The target is a YgiT-type zinc finger protein from the Terrabacteria group. Its site consists mostly of loops: one from G25 to P30, carrying the acidic D27, a glycine-rich one from G43 to G49, and a short stretch at V9 and C10. The helical residues F22, N23, Q24 and W53 also contribute.

Target sequence: MLLRHICEVCGKEEILTSDQAFNQGWDYPPKMGFQIVSPRTCGSCGISGTLWWAMTMEGKQIADLSQQQRETLHRILNEPDSIAVPN

The binder was an antibody Fv with this starting sequence: VH: QVQLVQSGAEVKKPGASVKVSCKASGYGFLAYYMHWVRQAPGQGLEWMGRILPLLGRAKYAPRLQDRVTMTRDTSTSTVYMELSSLRSEDTAVYYCAREDYTPSGRNTGLAYWGQGTTVTVSS VL: DVVMTQSPLSLPVTLGQPASISCKSSQSYVDNLGDYNINWFQQRPGQSPRRLIYKVSNRSSGVPDRFSGSGSGTDFTLKISRVEAEDVGVYYCMQMHQGSYTFGQGTRLEIK

The predicted pose of the binder on its target:
Amino acid sequence: MLLRHICEVCGKEEILTSDQAFNQGWDYPPKMGFQIVSPRTCGSCGISGTLWWAMTMEGKQIADLSQQQRETLHRILNEPDSIAVPN
Amino acid sequence: QVQLVQSGAEVKKPGASVKVSCKASGYGFLAYYMHWVRQAPGQGLEWMGRILPLLGRAKYAPRLQDRVTMTRDTSTSTVYMELSSLRSEDTAVYYCAREDYTPSGRNTGLAYWGQGTTVTVSS
Amino acid sequence: DVVMTQSPLSLPVTLGQPASISCKSSQSYVDNLGDYNINWFQQRPGQSPRRLIYKVSNRSSGVPDRFSGSGSGTDFTLKISRVEAEDVGVYYCMQMHQGSYTFGQGTRLEIK
Repeated sequence: MLLRHICEVCGKEEILTSDQAFNQGWDYPPKMGFQIVSPRTCGSCGISGTLWWAMTMEGKQIADLSQQQRETLHRILNEPDSIAVPN
Repeated sequence: QVQLVQSGAEVKKPGASVKVSCKASGYGFLAYYMHWVRQAPGQGLEWMGRILPLLGRAKYAPRLQDRVTMTRDTSTSTVYMELSSLRSEDTAVYYCAREDYTPSGRNTGLAYWGQGTTVTVSS
Repeated sequence: DVVMTQSPLSLPVTLGQPASISCKSSQSYVDNLGDYNINWFQQRPGQSPRRLIYKVSNRSSGVPDRFSGSGSGTDFTLKISRVEAEDVGVYYCMQMHQGSYTFGQGTRLEIK
């Protein structure tokens, strides 16, 4: 299934299958729609810039997130619909 | 303060396997890709692959993907590289190397290197 | 497959003189923010590689300012303004693309 892969760090966006994304160095869940706040990064970026890092390693609560981080959270929680490719 | 300490030298026969360890300290182990790079005697550097300790997911160089396995143990902050079906041309120094990032999370390449592990494959 | 080609492969230099090492990529890769992900490494005899330069021109912490990097597209250069005896070793360029890394074949710098 083709989905929009959106990097949390640099904003890179690509339309890929899960296998294509893995082969191109992305960290994205292979099974969309079952997951929580895990990293979503392209091959040029690390997970320390992700929402997961902010919440898990830095201990930020939802109230501490920037507007951009809240938009990222909303997108992640609504996958795959939030990253669907128009037919 | 970042330290990468590798296991000791190994001597192997053709057809065997070798497993090299890289113990990390001084940073948040889970969040940084660890790479393996090897160097045959008198030769250049060859990238072998990378693993993200948080997820345990690894990507391998196409030339080696049938023989290399990278794993980690999060409880000991250790990454492993195992190379099977060894040949004489696998004689090399094997390095682990950690990625680094800008404060915003952009990849800046391999900033920290282990001391190297010599693997000799001879009959 | 991307190939990184260095020249020269052997570089004898007189102490105090400049040195220049070229690195050419078979394909140009630029990331989403317009950066080329090119590293330069120094490997002194008997030591692990040491990162000198990242993202073409940024010096790593502790690297002397006589080292500089430049380039774009497929052509990248490492320069040493005044070679010192401690600079003896092998220099490698490296390109990162899609989570994979490719090294140049190395340039051996020697004092004449």

Numbering is sequential along each chain. Binder residues are marked VH or VL, and unmarked residues belong to the target. All structures and changes in binding were predicted, not measured.

## Design 1: VH 55 and 57

The VH edits were L to N at position 55 and R to N at position 57. The leucine had grazed D27, while the arginine had packed against F22 and hydrogen-bonded to the Y28 backbone. Modeling suggested that the binder roughly retained its affinity, and the start remained the running best. Both asparagines hydrogen-bonded to D27, perhaps offsetting the lost contacts.

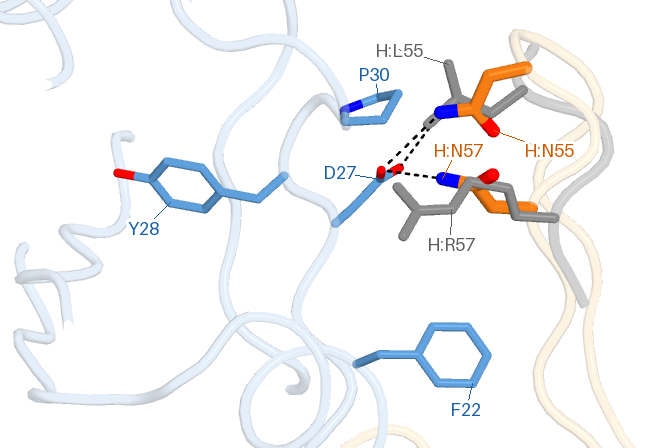
VH L to N at position 55 and R to N at position 57 near F22, D27 and Y28, with old side chains gray, new ones orange and target residues blue. Each close-up shows one of several predicted models, with close polar atoms joined by dashes; the discussion ignores those that don't recur across predictions.

## Design 2: VH 101 and 106

VH received Y to A at position 101 and R to M at position 106. The tyrosine had rested on G46, and the arginine had brushed V9, C10, S44 and C45. Affinity was estimated to be higher, and this design became the running best. The alanine only grazed S48, but the methionine packed against C10 and C45, and VH N107 also engaged C45. A flexible, nonpolar side chain may suit these cysteines better than a charged one.

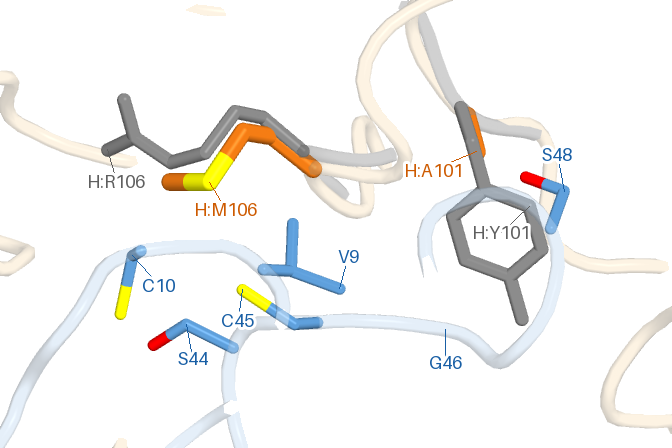
VH Y to A at position 101 and R to M at position 106, with C10, C45, G46 and S48.

## Design 3: VH 50 and VL 31

VH R to Y at position 50 accompanied VL D to E at position 31. The arginine had hydrogen-bonded to the G25 and G43 backbones, and the aspartate had skimmed S44. The pair was predicted to strongly disfavor complex formation and was dropped. No reliable pose emerged, although tyrosine probably could not reproduce both bonds.

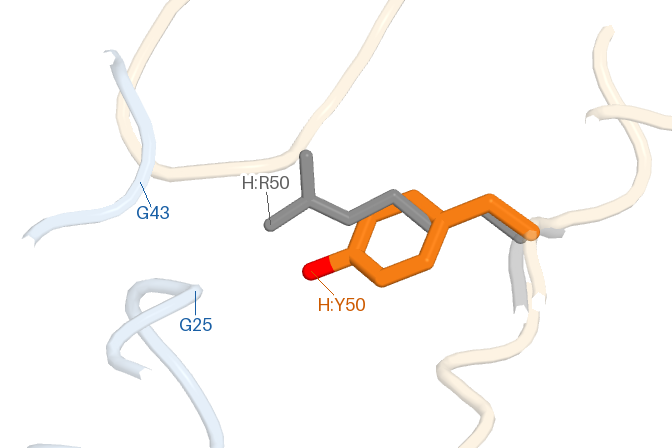
VH R to Y at position 50, with G25 and G43.

## Design 4: VH 50 and VL 99

VH R to Q at position 50 replaced the same arginine, and VL G to S at position 99 replaced a glycine lightly touching Q24, G25 and G43. The modeled interaction weakened sharply, so the running best stood. The structure was too uncertain to interpret, but glutamine may lack the reach needed for the arginine's bonds.

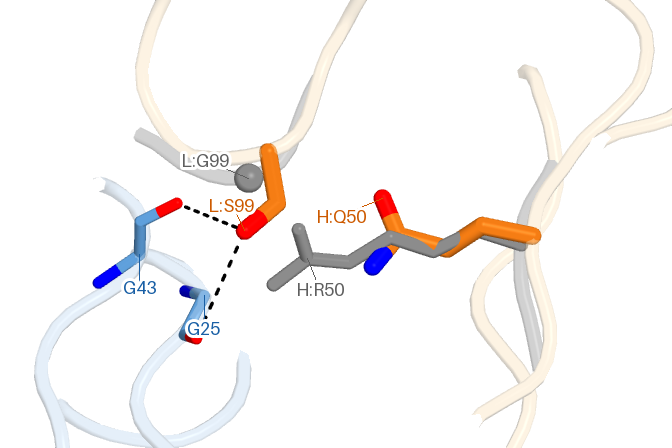
VH R to Q at position 50 and VL G to S at position 99, with G25 and G43.

## Design 5: VH 31 and VL 99

VH A to V at position 31 enlarged a residue lying against I47 and W53, and VL G to T at position 99 altered the glycine near G25 and G43. Predicted affinity was severely compromised, and neither edit was kept. The binder could not be placed with confidence, so crowding by either branched side chain was only a possibility.

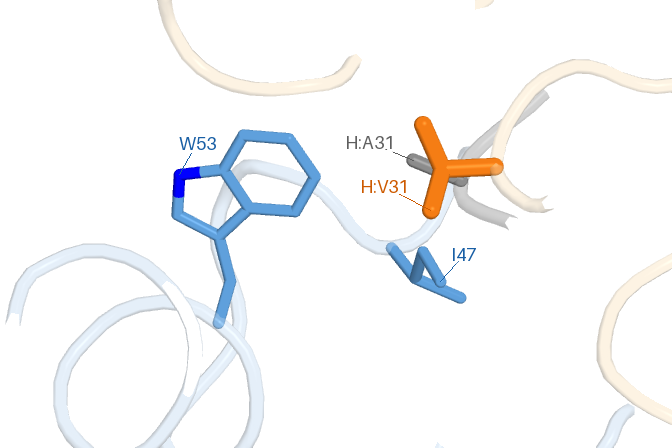
VH A to V at position 31, with I47 and W53.

## Design 6: VH 33 and 58

The VH edits were Y to F at position 33 and A to D at position 58. The tyrosine had hydrogen-bonded to D27, and the alanine had grazed F22. The variant was expected to bind more weakly and was set aside. Phenylalanine merely brushed C45 and G46, and aspartate added no contact. Losing the hydroxyl was the likely cost, though the new charge may have contributed.

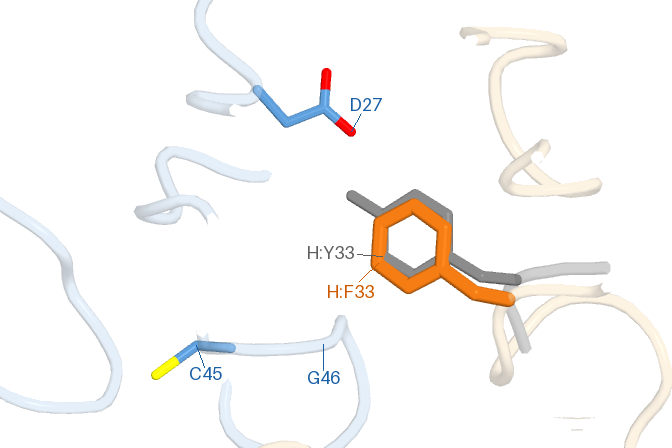
VH Y to F at position 33, with D27, C45 and G46.

## Design 7: VH 57 and VL 99

VH R to S at position 57 came with VL G to N at position 99, beside G25 and G43. In the running best, the arginine lay against F22 and formed a salt bridge with D27. Modeling suggested that the binder lost affinity, and both edits were discarded. Serine hydrogen-bonded to D27, while asparagine grazed G25. The neutral bond may have been insufficient, or the glycine's removal costly.

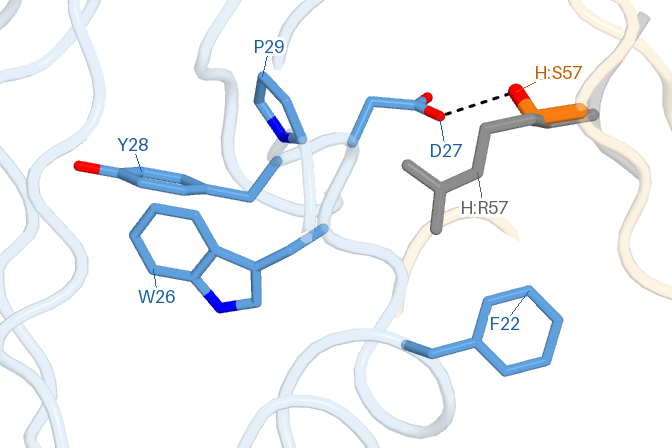
VH R to S at position 57, with F22, D27 and Y28.

## Design 8: VH 101 and 107

VH received A to Q at position 101 and N to L at position 107. The alanine had scarcely reached S48, whereas the asparagine had contacted S44 and C45 and hydrogen-bonded to the backbone from S44 to G46. Estimated affinity rose, giving a new running best.

Glutamine packed against G46 and S48 and bonded to the I47 backbone, while the VH T102 and VH G105 backbones gained bonds to S48. Leucine kept the main-chain bond to S44 and covered S44 through G46. Together, these contacts apparently outweighed the asparagine's lost bonds.

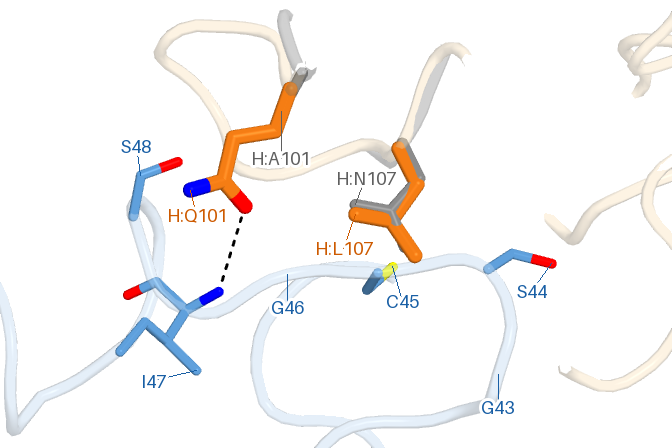
VH A to Q at position 101 and N to L at position 107, with G43 through S48.

## Design 9: VH 50 and 107

The VH edits were R to Q at position 50, which had bonded to G25 and G43, and L to I at position 107, which had covered S44 through G46. In the model, they seemed to greatly disfavor complex formation, and neither was retained. Isoleucine preserved the leucine's contacts, but glutamine found no stable partner, and the two recently gained bonds to S48 disappeared. Losing the arginine was the likelier cause.

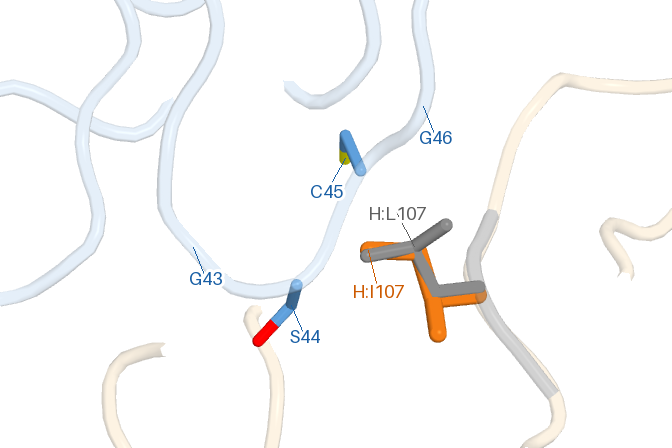
VH L to I at position 107, with G43 through G46.

## Design 10: VH 107 and VL 99

VH L to H at position 107 replaced the leucine over S44 through G46, and VL G to Q at position 99 replaced the glycine skimming G25 and G43. The computed interaction weakened greatly, leaving the running best unchanged. Histidine bonded to the C45 backbone but lost the G46 packing. Glutamine bonded to G25 and G43, while VH R50 lost its G25 bond, suggesting competition for that backbone.

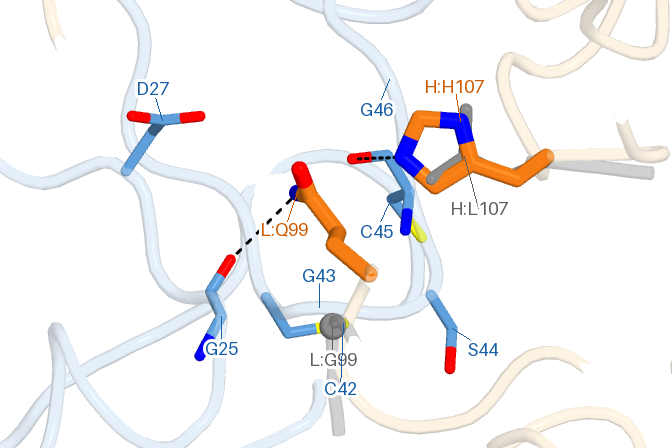
VH L to H at position 107 and VL G to Q at position 99, with G25 and G43 through G46.

## Design 11: VH 57 and 59

VH received R to Q at position 57, which had contacted F22 and Y28, and K to H at position 59, which had bonded to the N23 backbone. Predicted affinity was compromised, and the pair was dropped. Glutamine contacted F22 and D27, and histidine shifted to F22 and G25. VL Q98 lost its backbone bond to G25, possibly because the ring disturbed the local fit.

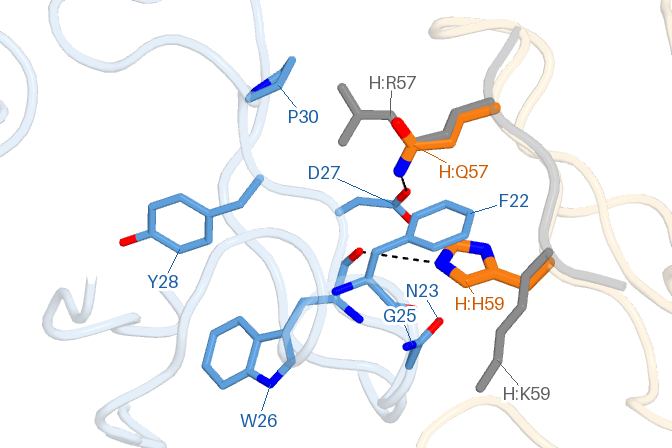
VH R to Q at position 57 and K to H at position 59, with F22, N23, G25 and D27.

## Design 12: VH 102 and VL 99

VH T to R at position 102, whose backbone had bonded to S48, joined VL G to A at position 99, near Q24, G25 and G43. The variant was expected to show weaker binding and was not kept. Arginine preserved the S48 bond, but VL Q98 lost its bond to G25. Even the alanine's methyl group may have unsettled this neighbor.

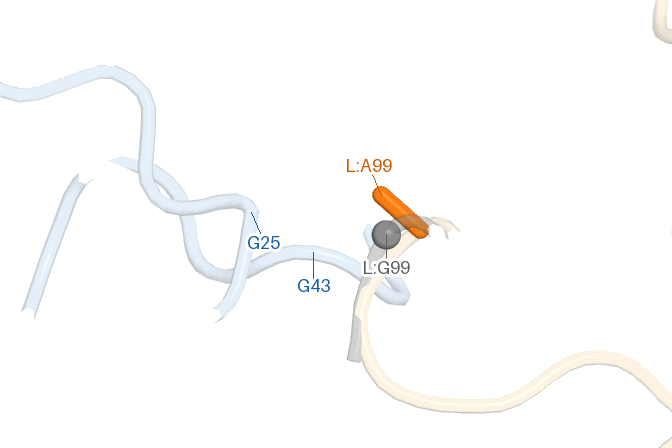
VL G to A at position 99, with G25 and G43.

## Design 13: VH 57 and 105

The VH edits were R to K at position 57, beside F22 and Y28, and G to D at position 105, whose backbone had bonded to G46 and S48. Modeling suggested a large loss of affinity, and the running best stood. No dependable structure was available to explain it, though aspartate might obstruct the close approach of the backbones.

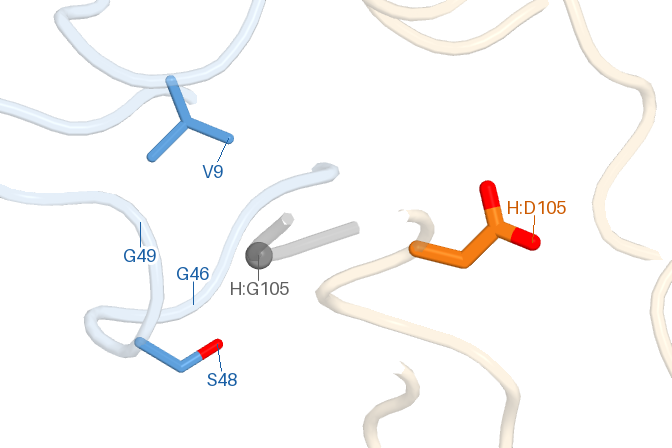
VH G to D at position 105, laid onto the earlier design's pose, with V9, G46, S48 and G49.

## Design 14: VH 52 and 54

VH received L to N at position 52, which had grazed D27 and I47, and L to W at position 54, which had rested against P39 and W52. Affinity was estimated to be higher, making this the running best. Asparagine hydrogen-bonded to D27, while tryptophan bonded to the Y28 backbone and packed against P29, P30 and I47. Amides complement carboxylates and aromatic rings stack well on prolines, so either edit could have helped.

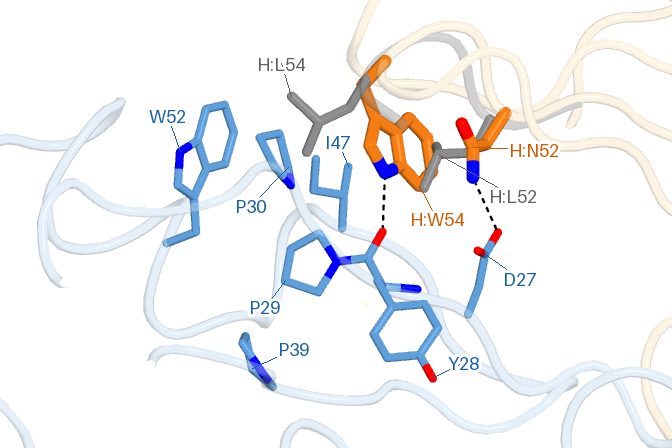
VH L to N at position 52 and L to W at position 54, with D27 through P30 and I47.

## Design 15: VH 52 and 106

The VH edits were N to L at position 52, which had bonded to D27, and M to R at position 106, which had lain against C45. They were predicted to disfavor complex formation and were discarded. Both restored residues made only glancing contacts, suggesting that the asparagine, the methionine or both had been useful.

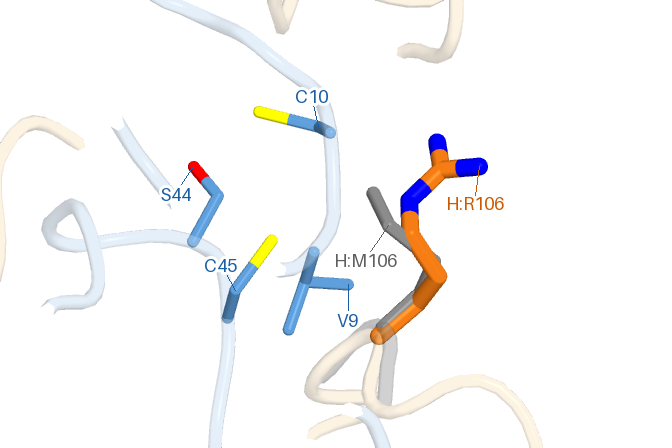
VH M to R at position 106, with V9, C10, S44 and C45.

## What the predictions favored

Design 14 was the overall best, with far better predicted binding than the start. Its edits, all in VH, were L to N at position 52, L to W at position 54, Y to Q at position 101, R to M at position 106 and N to L at position 107.

Final sequence: VH: QVQLVQSGAEVKKPGASVKVSCKASGYGFLAYYMHWVRQAPGQGLEWMGRINPWLGRAKYAPRLQDRVTMTRDTSTSTVYMELSSLRSEDTAVYYCAREDQTPSGMLTGLAYWGQGTTVTVSS VL: DVVMTQSPLSLPVTLGQPASISCKSSQSYVDNLGDYNINWFQQRPGQSPRRLIYKVSNRSSGVPDRFSGSGSGTDFTLKISRVEAEDVGVYYCMQMHQGSYTFGQGTRLEIK

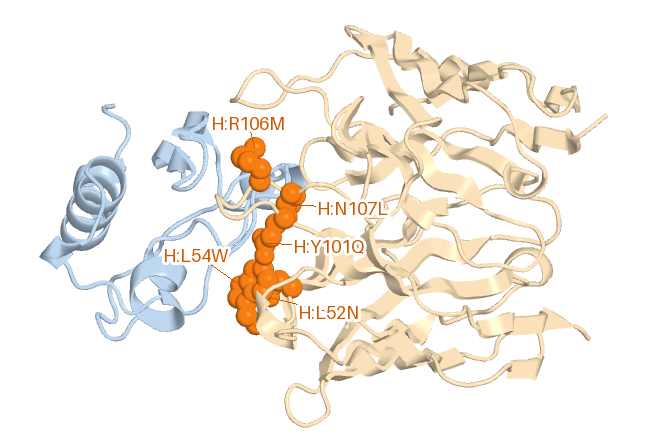
The final complex, with the target pale blue, the binder pale orange and side chains differing from the start as orange spheres.

Around D27, the predictions favored hydrogen-bond donors: VH Y33, VH N52 and the salt-bridging VH R57. Nearby, they favored an aromatic VH W54 against the prolines, and long, basic VH R50 and VH K59 reaching the target backbone. Along S44 through S48, they favored nonpolar VH M106 and VH L107 beside a polar VH Q101. VL N32, VL L33 and VL Q98 completed the interface around C10 and Q24.

The predictions argued most consistently against replacing VH R50 or adding a side chain at VL G99, and, on one design each, against replacing VH G105 or removing the VH Y33 hydroxyl. Because the edits came in pairs, these preferences for individual residues remained inferences.